# Fitting a helical minibinder to the malonate decarboxylase acyl carrier protein

The site on the malonate decarboxylase acyl carrier protein poses a mixed chemical problem. Its strands place greasy leucines among arginines, glutamates and a histidine, while a neighboring glycine-rich loop exposes polar backbone. A binder has to cover the nonpolar surface while leaving polar groups either partnered or open to water.

Target sequence: METLTFEFPAGAPARGRALAGCVGSGDLEVLLEPAAGGALSIQVVTSVNGSGPRWQQLFARVFAASTAPAASIRIHDFGATPGVVRLRLEQALEEAGHD

Starting minibinder, 91 residues: MSEEDRRIIELLEAMVAAMAAAGENVSEGSKERFMMVQTDFLKRMLKSKNFDRFYEALTRARDISMQPPSPENFAELLRIVREVGALVEAD

Backbone model:
Amino acid sequence: METLTFEFPAGAPARGRALAGCVGSGDLEVLLEPAAGGALSIQVVTSVNGSGPRWQQLFARVFAASTAPAASIRIHDFGATPGVVRLRLEQALEEAGHD
Amino acid sequence: MSEEDRRIIELLEAMVAAMAAAGENVSEGSKERFMMVQTDFLKRMLKSKNFDRFYEALTRARDISMQPPSPENFAELLRIVREVGALVEAD
Repeated sequence: METLTFEFPAGAPARGRALAGCVGSGDLEVLLEPAAGGALSIQVVTSVNGSGPRWQQLFARVFAASTAPAASIRIHDFGATPGVVRLRLEQALEEAGHD
Repeated sequence: MSEEDRRIIELLEAMVAAMAAAGENVSEGSKERFMMVQTDFLKRMLKSKNFDRFYEALTRARDISMQPPSPENFAELLRIVREVGALVEAD
């Protein structure tokens, strides 16, 4: 298991806590919690070693087009494809009341 | 604490017991079902004042579930589920 951290500039805090996805083969669990003040922090615990650049690129694309909420995101990944990662992240963002 | 929350904890304990009985033959399906029930429980606890404690405990349980099976690992899983059960009683 590898632990990776990422940070992005953010706007308004998320409205509430959200939990999306499932810890299982080919999926991931996304916990999103509101945070004060200007940043989105992301922690990824992944079973896939050496995946840091892929995570960075995916997050950069997701948050390039829209303002990230100020939040703490914690992800437990068990080999999800980029499409599944994006799906669960977007589910958590919608549940947290962002947008 | 709701009766449904108590029943979920009892289900988790039974799942650990079943996996311990299977030992090295524990199936991936059994592990996945155990982790799914834990995630469902966490979703029920989203507004609990003790959410962080539930989340940290069950994260450890899910990490152990991905390790090779051993009597030591099953004993630790049971201890964690009982810890979560005590938190439910106090919540």

All structures and binding effects here are model predictions, and experiments might show something different. Each mutant is made from, and compared with, the best design so far, called the reference.

## The helices facing the target and their adjoining loops

E32R with T59V leaves predicted affinity about the same, and neither is kept. On binder helix 2, Glu32 grazes target Ser25, and arginine only skims Gly24 and Ser25. On helix 3, Val59 rests against target His76 more fully than threonine does, without net benefit for the pair.

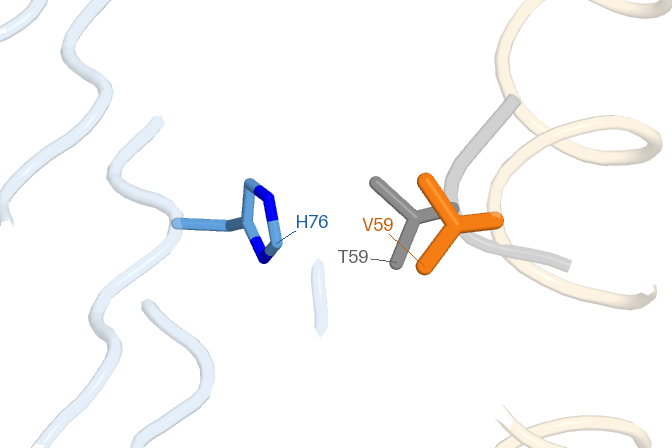
T59V beside target His76, with the old side chain gray, the new one orange and target residues blue. Each close-up shows one of several predicted models, with close polar atoms joined by dashes; only those that persist from model to model count as bonds in the text.

K47M with Y55G gives a large predicted loss, and the mutant cannot be placed reliably on the target. Binder Lys47, in a loop, only brushes target Arg17, whereas Tyr55 on helix 3 lies against target Leu31, Arg74 and His76 and hydrogen-bonds to the histidine. Glycine removes that ring and favors helices poorly, making it the likelier cause.

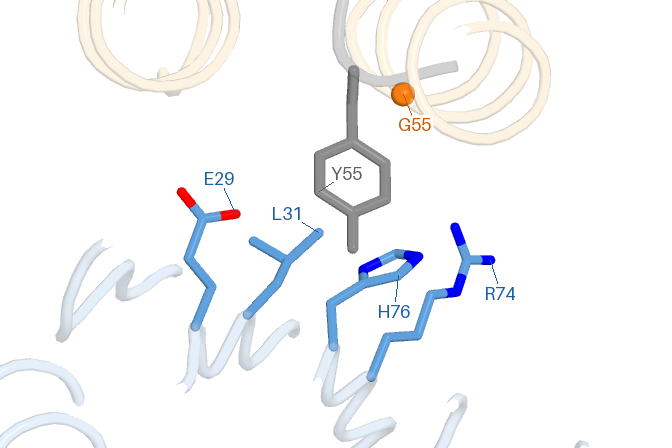
Y55G with target Glu29, Leu31, Arg74 and His76.

P68N makes predicted binding much weaker, with no dependable bound arrangement. Binder Pro68 sits in a loop and has no lasting target contact, so contacts do not explain the result. Proline's rigidity may help shape the binder.

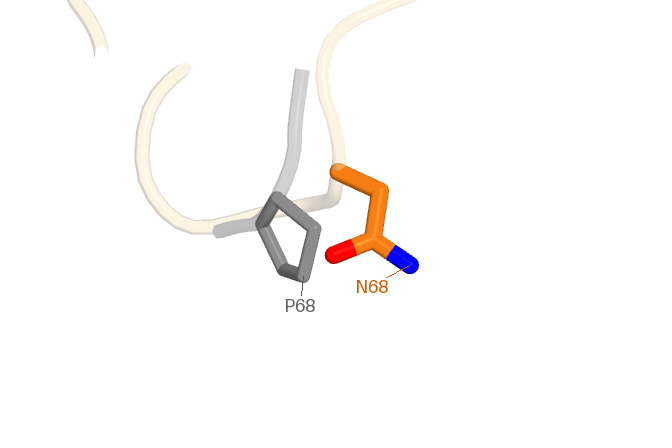
P68N, with no target residue near enough to draw.

With K43F and T59K, predicted affinity is far lower and the docking becomes uncertain. In the reference, Lys43 on helix 2 leans on target Leu19, and Thr59 just reaches target His76. A rigid ring at 43 or a long, charged chain at 59 could fit badly, but the pair cannot tell us which.

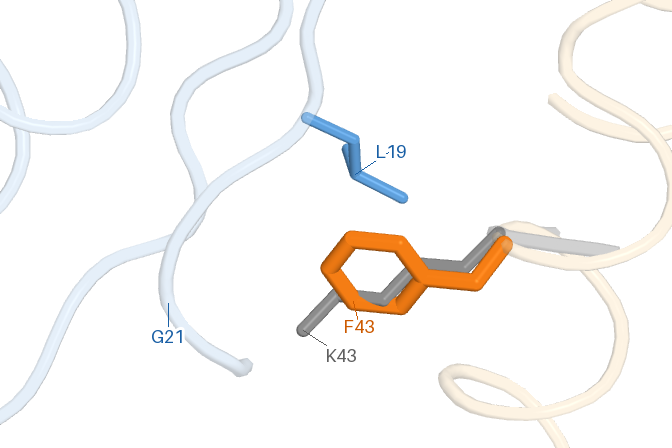
K43F near target Leu19 and Gly21.

## Helix 3 and the target's strands

D52E with T59V brings a predicted gain, and both enter the reference. Binder Glu52 remains near the like-charged target Glu33, but now forms a salt bridge with target Arg74, plausibly thanks to its extra methylene. Val59 again settles against target His76. Its earlier pairing was neutral, which hints at a role for Glu52, though neither mutation is tested alone.

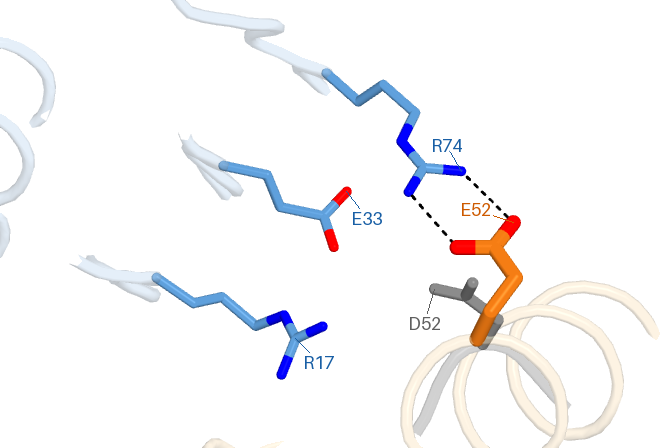
D52E among target Arg17, Glu33 and Arg74.

F51Q causes a large predicted loss. Binder Phe51, on helix 3, covers target Arg17 and Leu31, and with glutamine no convincing complex emerges. Leucine and the hydrocarbon stem of arginine offer a nonpolar surface that probably suits a ring better than a polar amide.

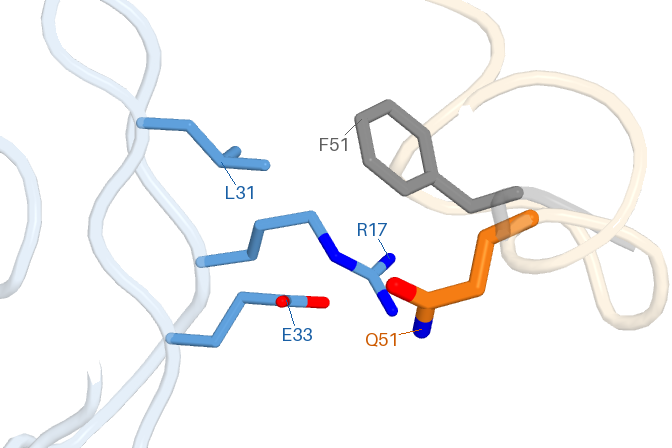
F51Q, laid onto the earlier design's pose, with target Arg17, Leu31 and Glu33.

Predicted binding is much weaker for M35E with F51E, and the binder's position is unresolved. Both mutations put charge where there was nonpolar packing: Met35 of helix 2 on target Val23, and Phe51 on target Arg17 and Leu31. Burying a carboxylate is costly, and target Glu33 might also repel Glu51.

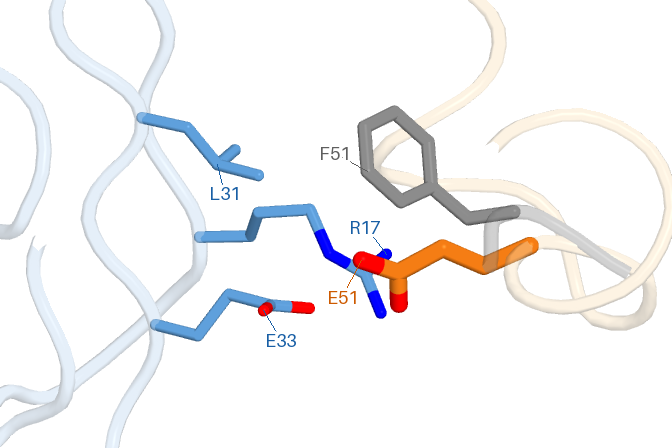
F51E, superimposed on the earlier design's pose, near target Arg17, Leu31 and Glu33.

K43L with Y55D lowers predicted affinity sharply, again leaving no trustworthy placement. Leucine could in principle replace binder Lys43 against target Leu19. Aspartate, however, is too short and polar to copy Tyr55, which spans target Leu31 and Arg74 and hydrogen-bonds to His76. Loss of the ring is again suspected, though not isolated.

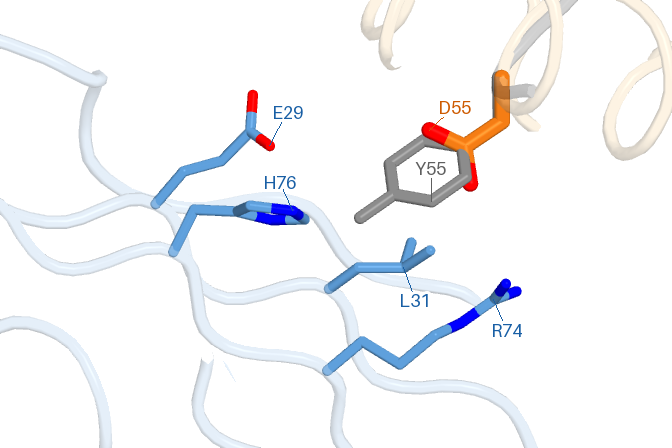
Y55D, laid onto the earlier design's pose, with target Glu29, Leu31, Arg74 and His76.

## Helix 1, helix 2 and the glycine-rich loop

E10Q leaves predicted binding essentially unchanged and is not carried forward. Neither side chain at this helix 1 position keeps contact with the target, so its charge appears to matter little.

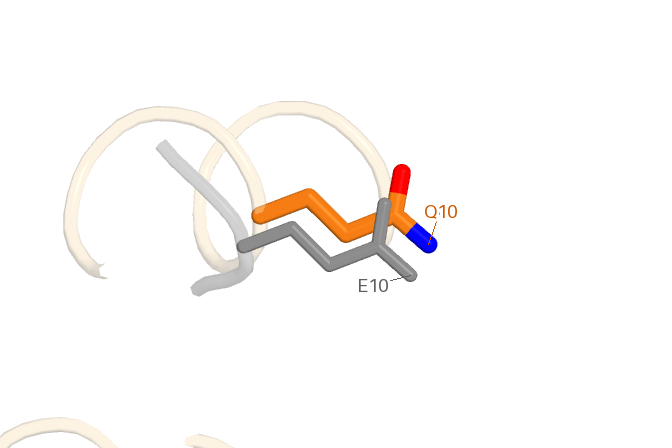
E10Q, with no target residue within drawing distance.

T39S makes predicted binding stronger and joins the reference. On helix 2, serine keeps threonine's hydrogen bond to target Glu29, while also nestling against Cys22 and hydrogen-bonding to the Val23 backbone. Nearby, binder Glu32 now meets target Gly24 and hydrogen-bonds to the Ser25 backbone, and binder Met35 reaches target Phe78. Removing a methyl group seems to let the helix sit closer to the loop.

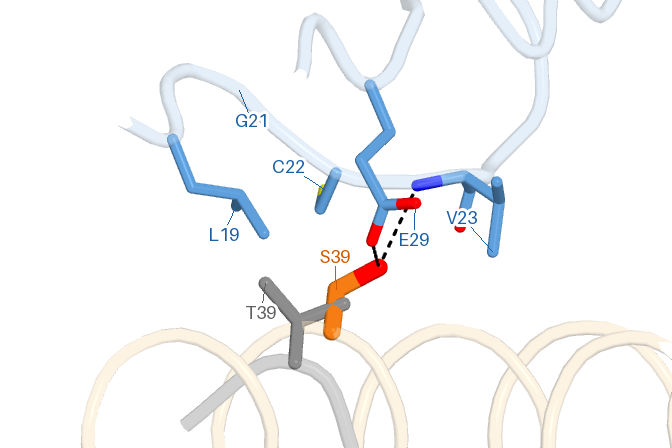
T39S with target Leu19, Gly21, Cys22, Val23 and Glu29.

E32R with L58Y produces a large predicted loss and no well-defined complex. Arginine replaces the binder glutamate that fits against target Gly24 and Ser25. Leu58, on helix 3, makes no persistent target contact, so any harm from the bulkier tyrosine may arise within the binder's own fold.

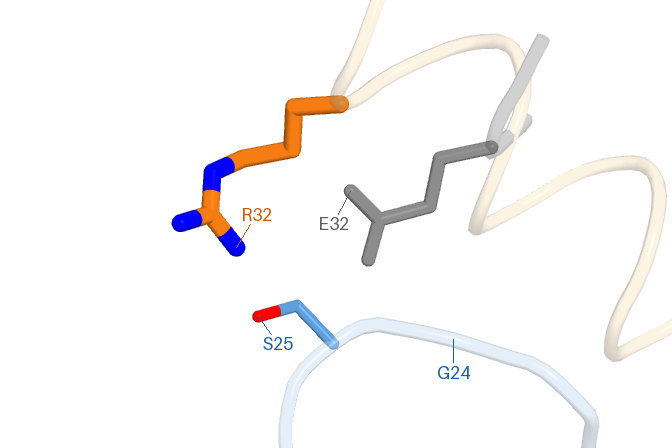
E32R, overlaid on the earlier design's pose, beside target Gly24 and Ser25.

For S39T with R62G, predicted affinity is much lower. The restored threonine only grazes target Leu19, Gly21 and Glu29, and the contacts gained with serine disappear, although binder Leu42 now meets target Leu19. On helix 3, Gly62 gives up arginine's salt bridge to target Glu29 and scarcely reaches Val23. Glu29 thus loses both binder partners, which may explain why the loss exceeds serine's earlier gain.

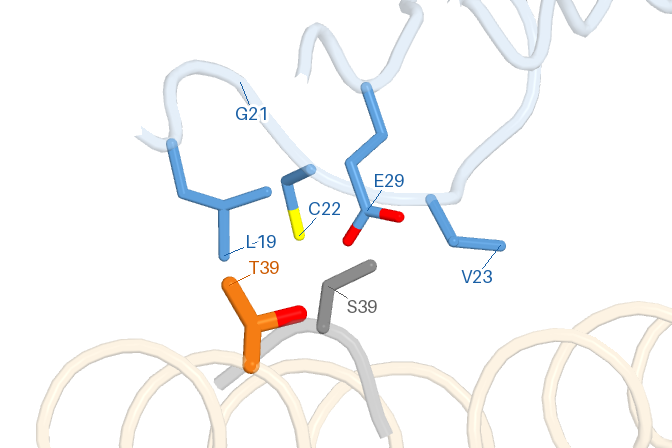
S39T with target Leu19, Gly21, Cys22, Val23 and Glu29.

I8A with E32R weakens predicted binding. Binder position 8, on helix 1, has no sustained target contact either way. Arg32 lets go of target Gly24 and Ser25, binder Met35 leaves target Phe78, and binder Ser39 loses its hold on target Cys22 and the Val23 backbone.

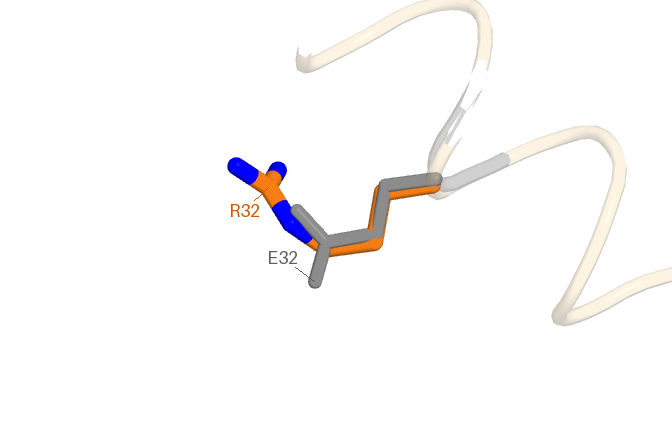
E32R, with the old binder laid onto the new pose and no target residue close enough to draw.

E32R alone also gives a predicted loss, with the same contacts missing. It is therefore enough to account for the I8A pairing, while L58Y probably added harm of its own. Glutamate can accept a hydrogen bond from a backbone NH, which arginine's side chain cannot. E32R may have been tolerated in the first mutant because Glu32 had not yet engaged the target loop.

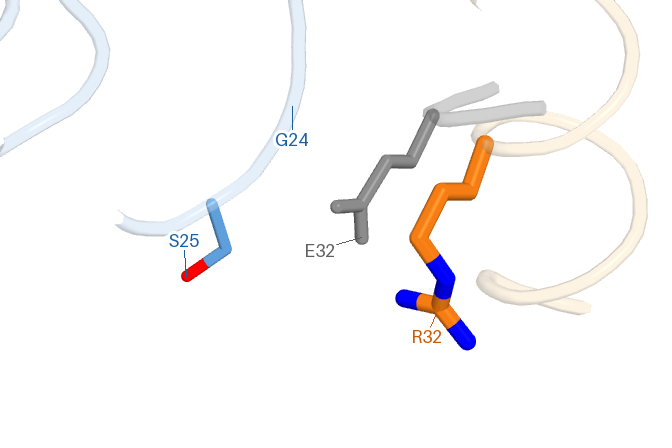
E32R near target Gly24 and Ser25.

## Across the strands and flanking loops

L46F with E56W yields a large predicted gain, and both are kept. On helix 2, Phe46 preserves leucine's backbone hydrogen bond to target Arg17 and its packing against Arg17 and Leu19, and extends to Ala18. On helix 3, Trp56 lies against target Arg74, where Glu56 had no stable contact in the reference. Aromatic faces suit both aliphatic surfaces and arginine's flat, charged group, so either mutation could be responsible.

Elsewhere, binder Glu32, Met35 and Met36 gain contact with target Phe78, Met1 and Gly24, respectively. Binder Glu52 loses its salt bridge to target Arg74, and binder Arg62 leaves target Val23.

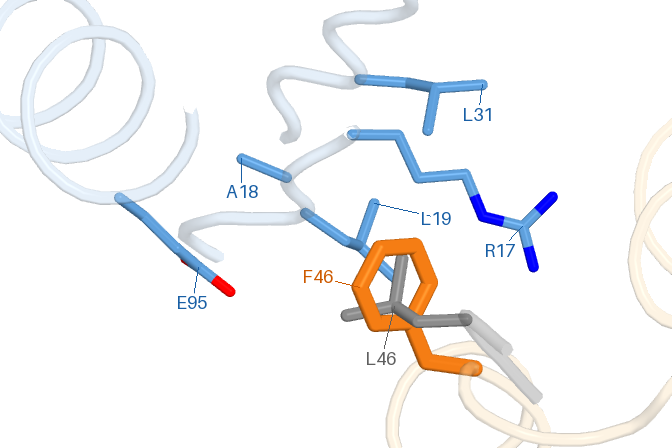
L46F with target Arg17, Ala18, Leu19, Leu31 and Glu95.

Y55H with W56H leaves predicted affinity far lower. Binder His55 keeps contact with target Leu31 and adds a hydrogen bond to Glu29, but neither histidine covers target Arg74. The newly gained contacts of binder Glu32, Met35 and Met36 also vanish. Smaller, more polar rings apparently cannot replace the broad ones.

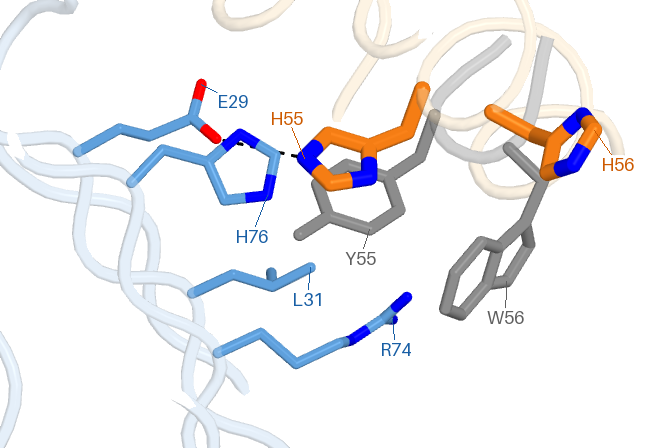
Y55H and W56H with target Glu29, Leu31, Arg74 and His76.

M35R with K43G results in much weaker predicted binding. Binder Arg35 still touches target Val23 and Phe78 and adds a hydrogen bond to the Val23 backbone, but loses Met1. Binder Lys43 had rested on target Gly21 and hydrogen-bonded to its backbone, whereas glycine merely brushes Leu19 and may loosen helix 2. Binder Glu32 slips off target Gly24 and Phe78, and binder Arg62 trades its hydrogen bond to target His76 for contact with Val23. The blame cannot be divided between the mutations.

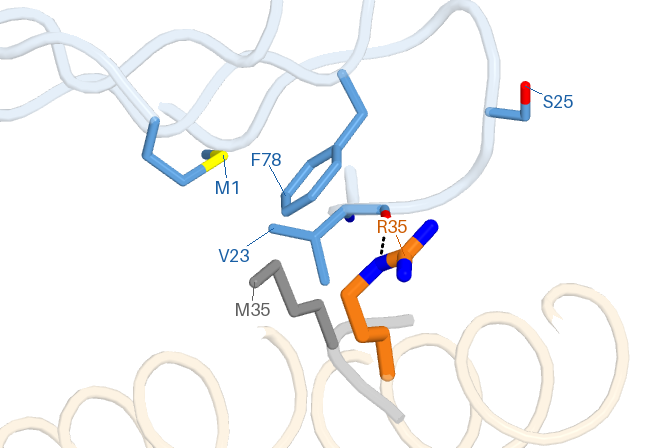
M35R with target Met1, Val23, Ser25 and Phe78.

## The whole interface

The best design carries T39S, L46F, D52E, E56W and T59V. Its predicted affinity is far higher than that of the starting design, and its interface is modelled with confidence.

Final sequence: MSEEDRRIIELLEAMVAAMAAAGENVSEGSKERFMMVQSDFLKRMFKSKNFERFYWALVRARDISMQPPSPENFAELLRIVREVGALVEAD

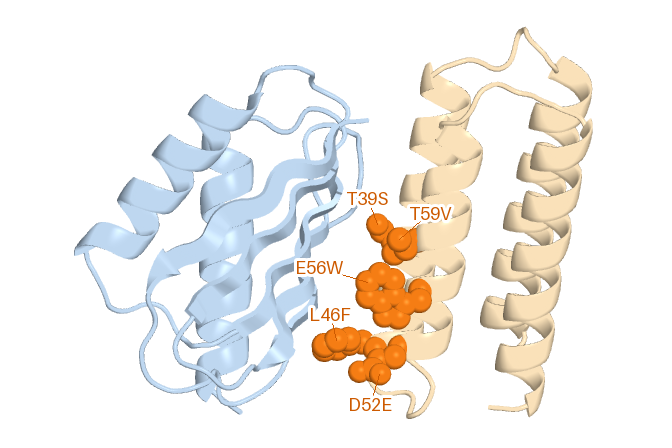
The final complex, with the target pale blue, the binder pale orange and side chains that differ from the start as orange spheres.

Over the target's strands, the predictions favor broad aromatic side chains: binder Phe46 and Phe51 around target Arg17, Leu19 and Leu31, and binder Tyr55 and Trp56 against target Arg74. Only Phe51 is tested by a lone mutation. Binder Glu52 and Val59 are favored as a pair, though the salt bridge that arrived with them does not persist.

At the glycine-rich loop, the predictions favor a close fit to the backbone, with a small hydroxyl side chain at binder position 39, glutamate at 32 and lysine at 43. Flexible binder methionines at 35, 36 and 66 cover the surrounding loop surface, while binder Ser39 and Arg62 partner target Glu29.

The predictions argue against polar replacements for Phe51, arginine at 32 once the loop is engaged, and asparagine in place of Pro68. On the weaker evidence of paired mutations, they also discourage shrinking binder residues 55, 56 or 62, replacing Lys43, or putting charge at 35. A new hydrogen bond does not appear to compensate when the packing around it is lost.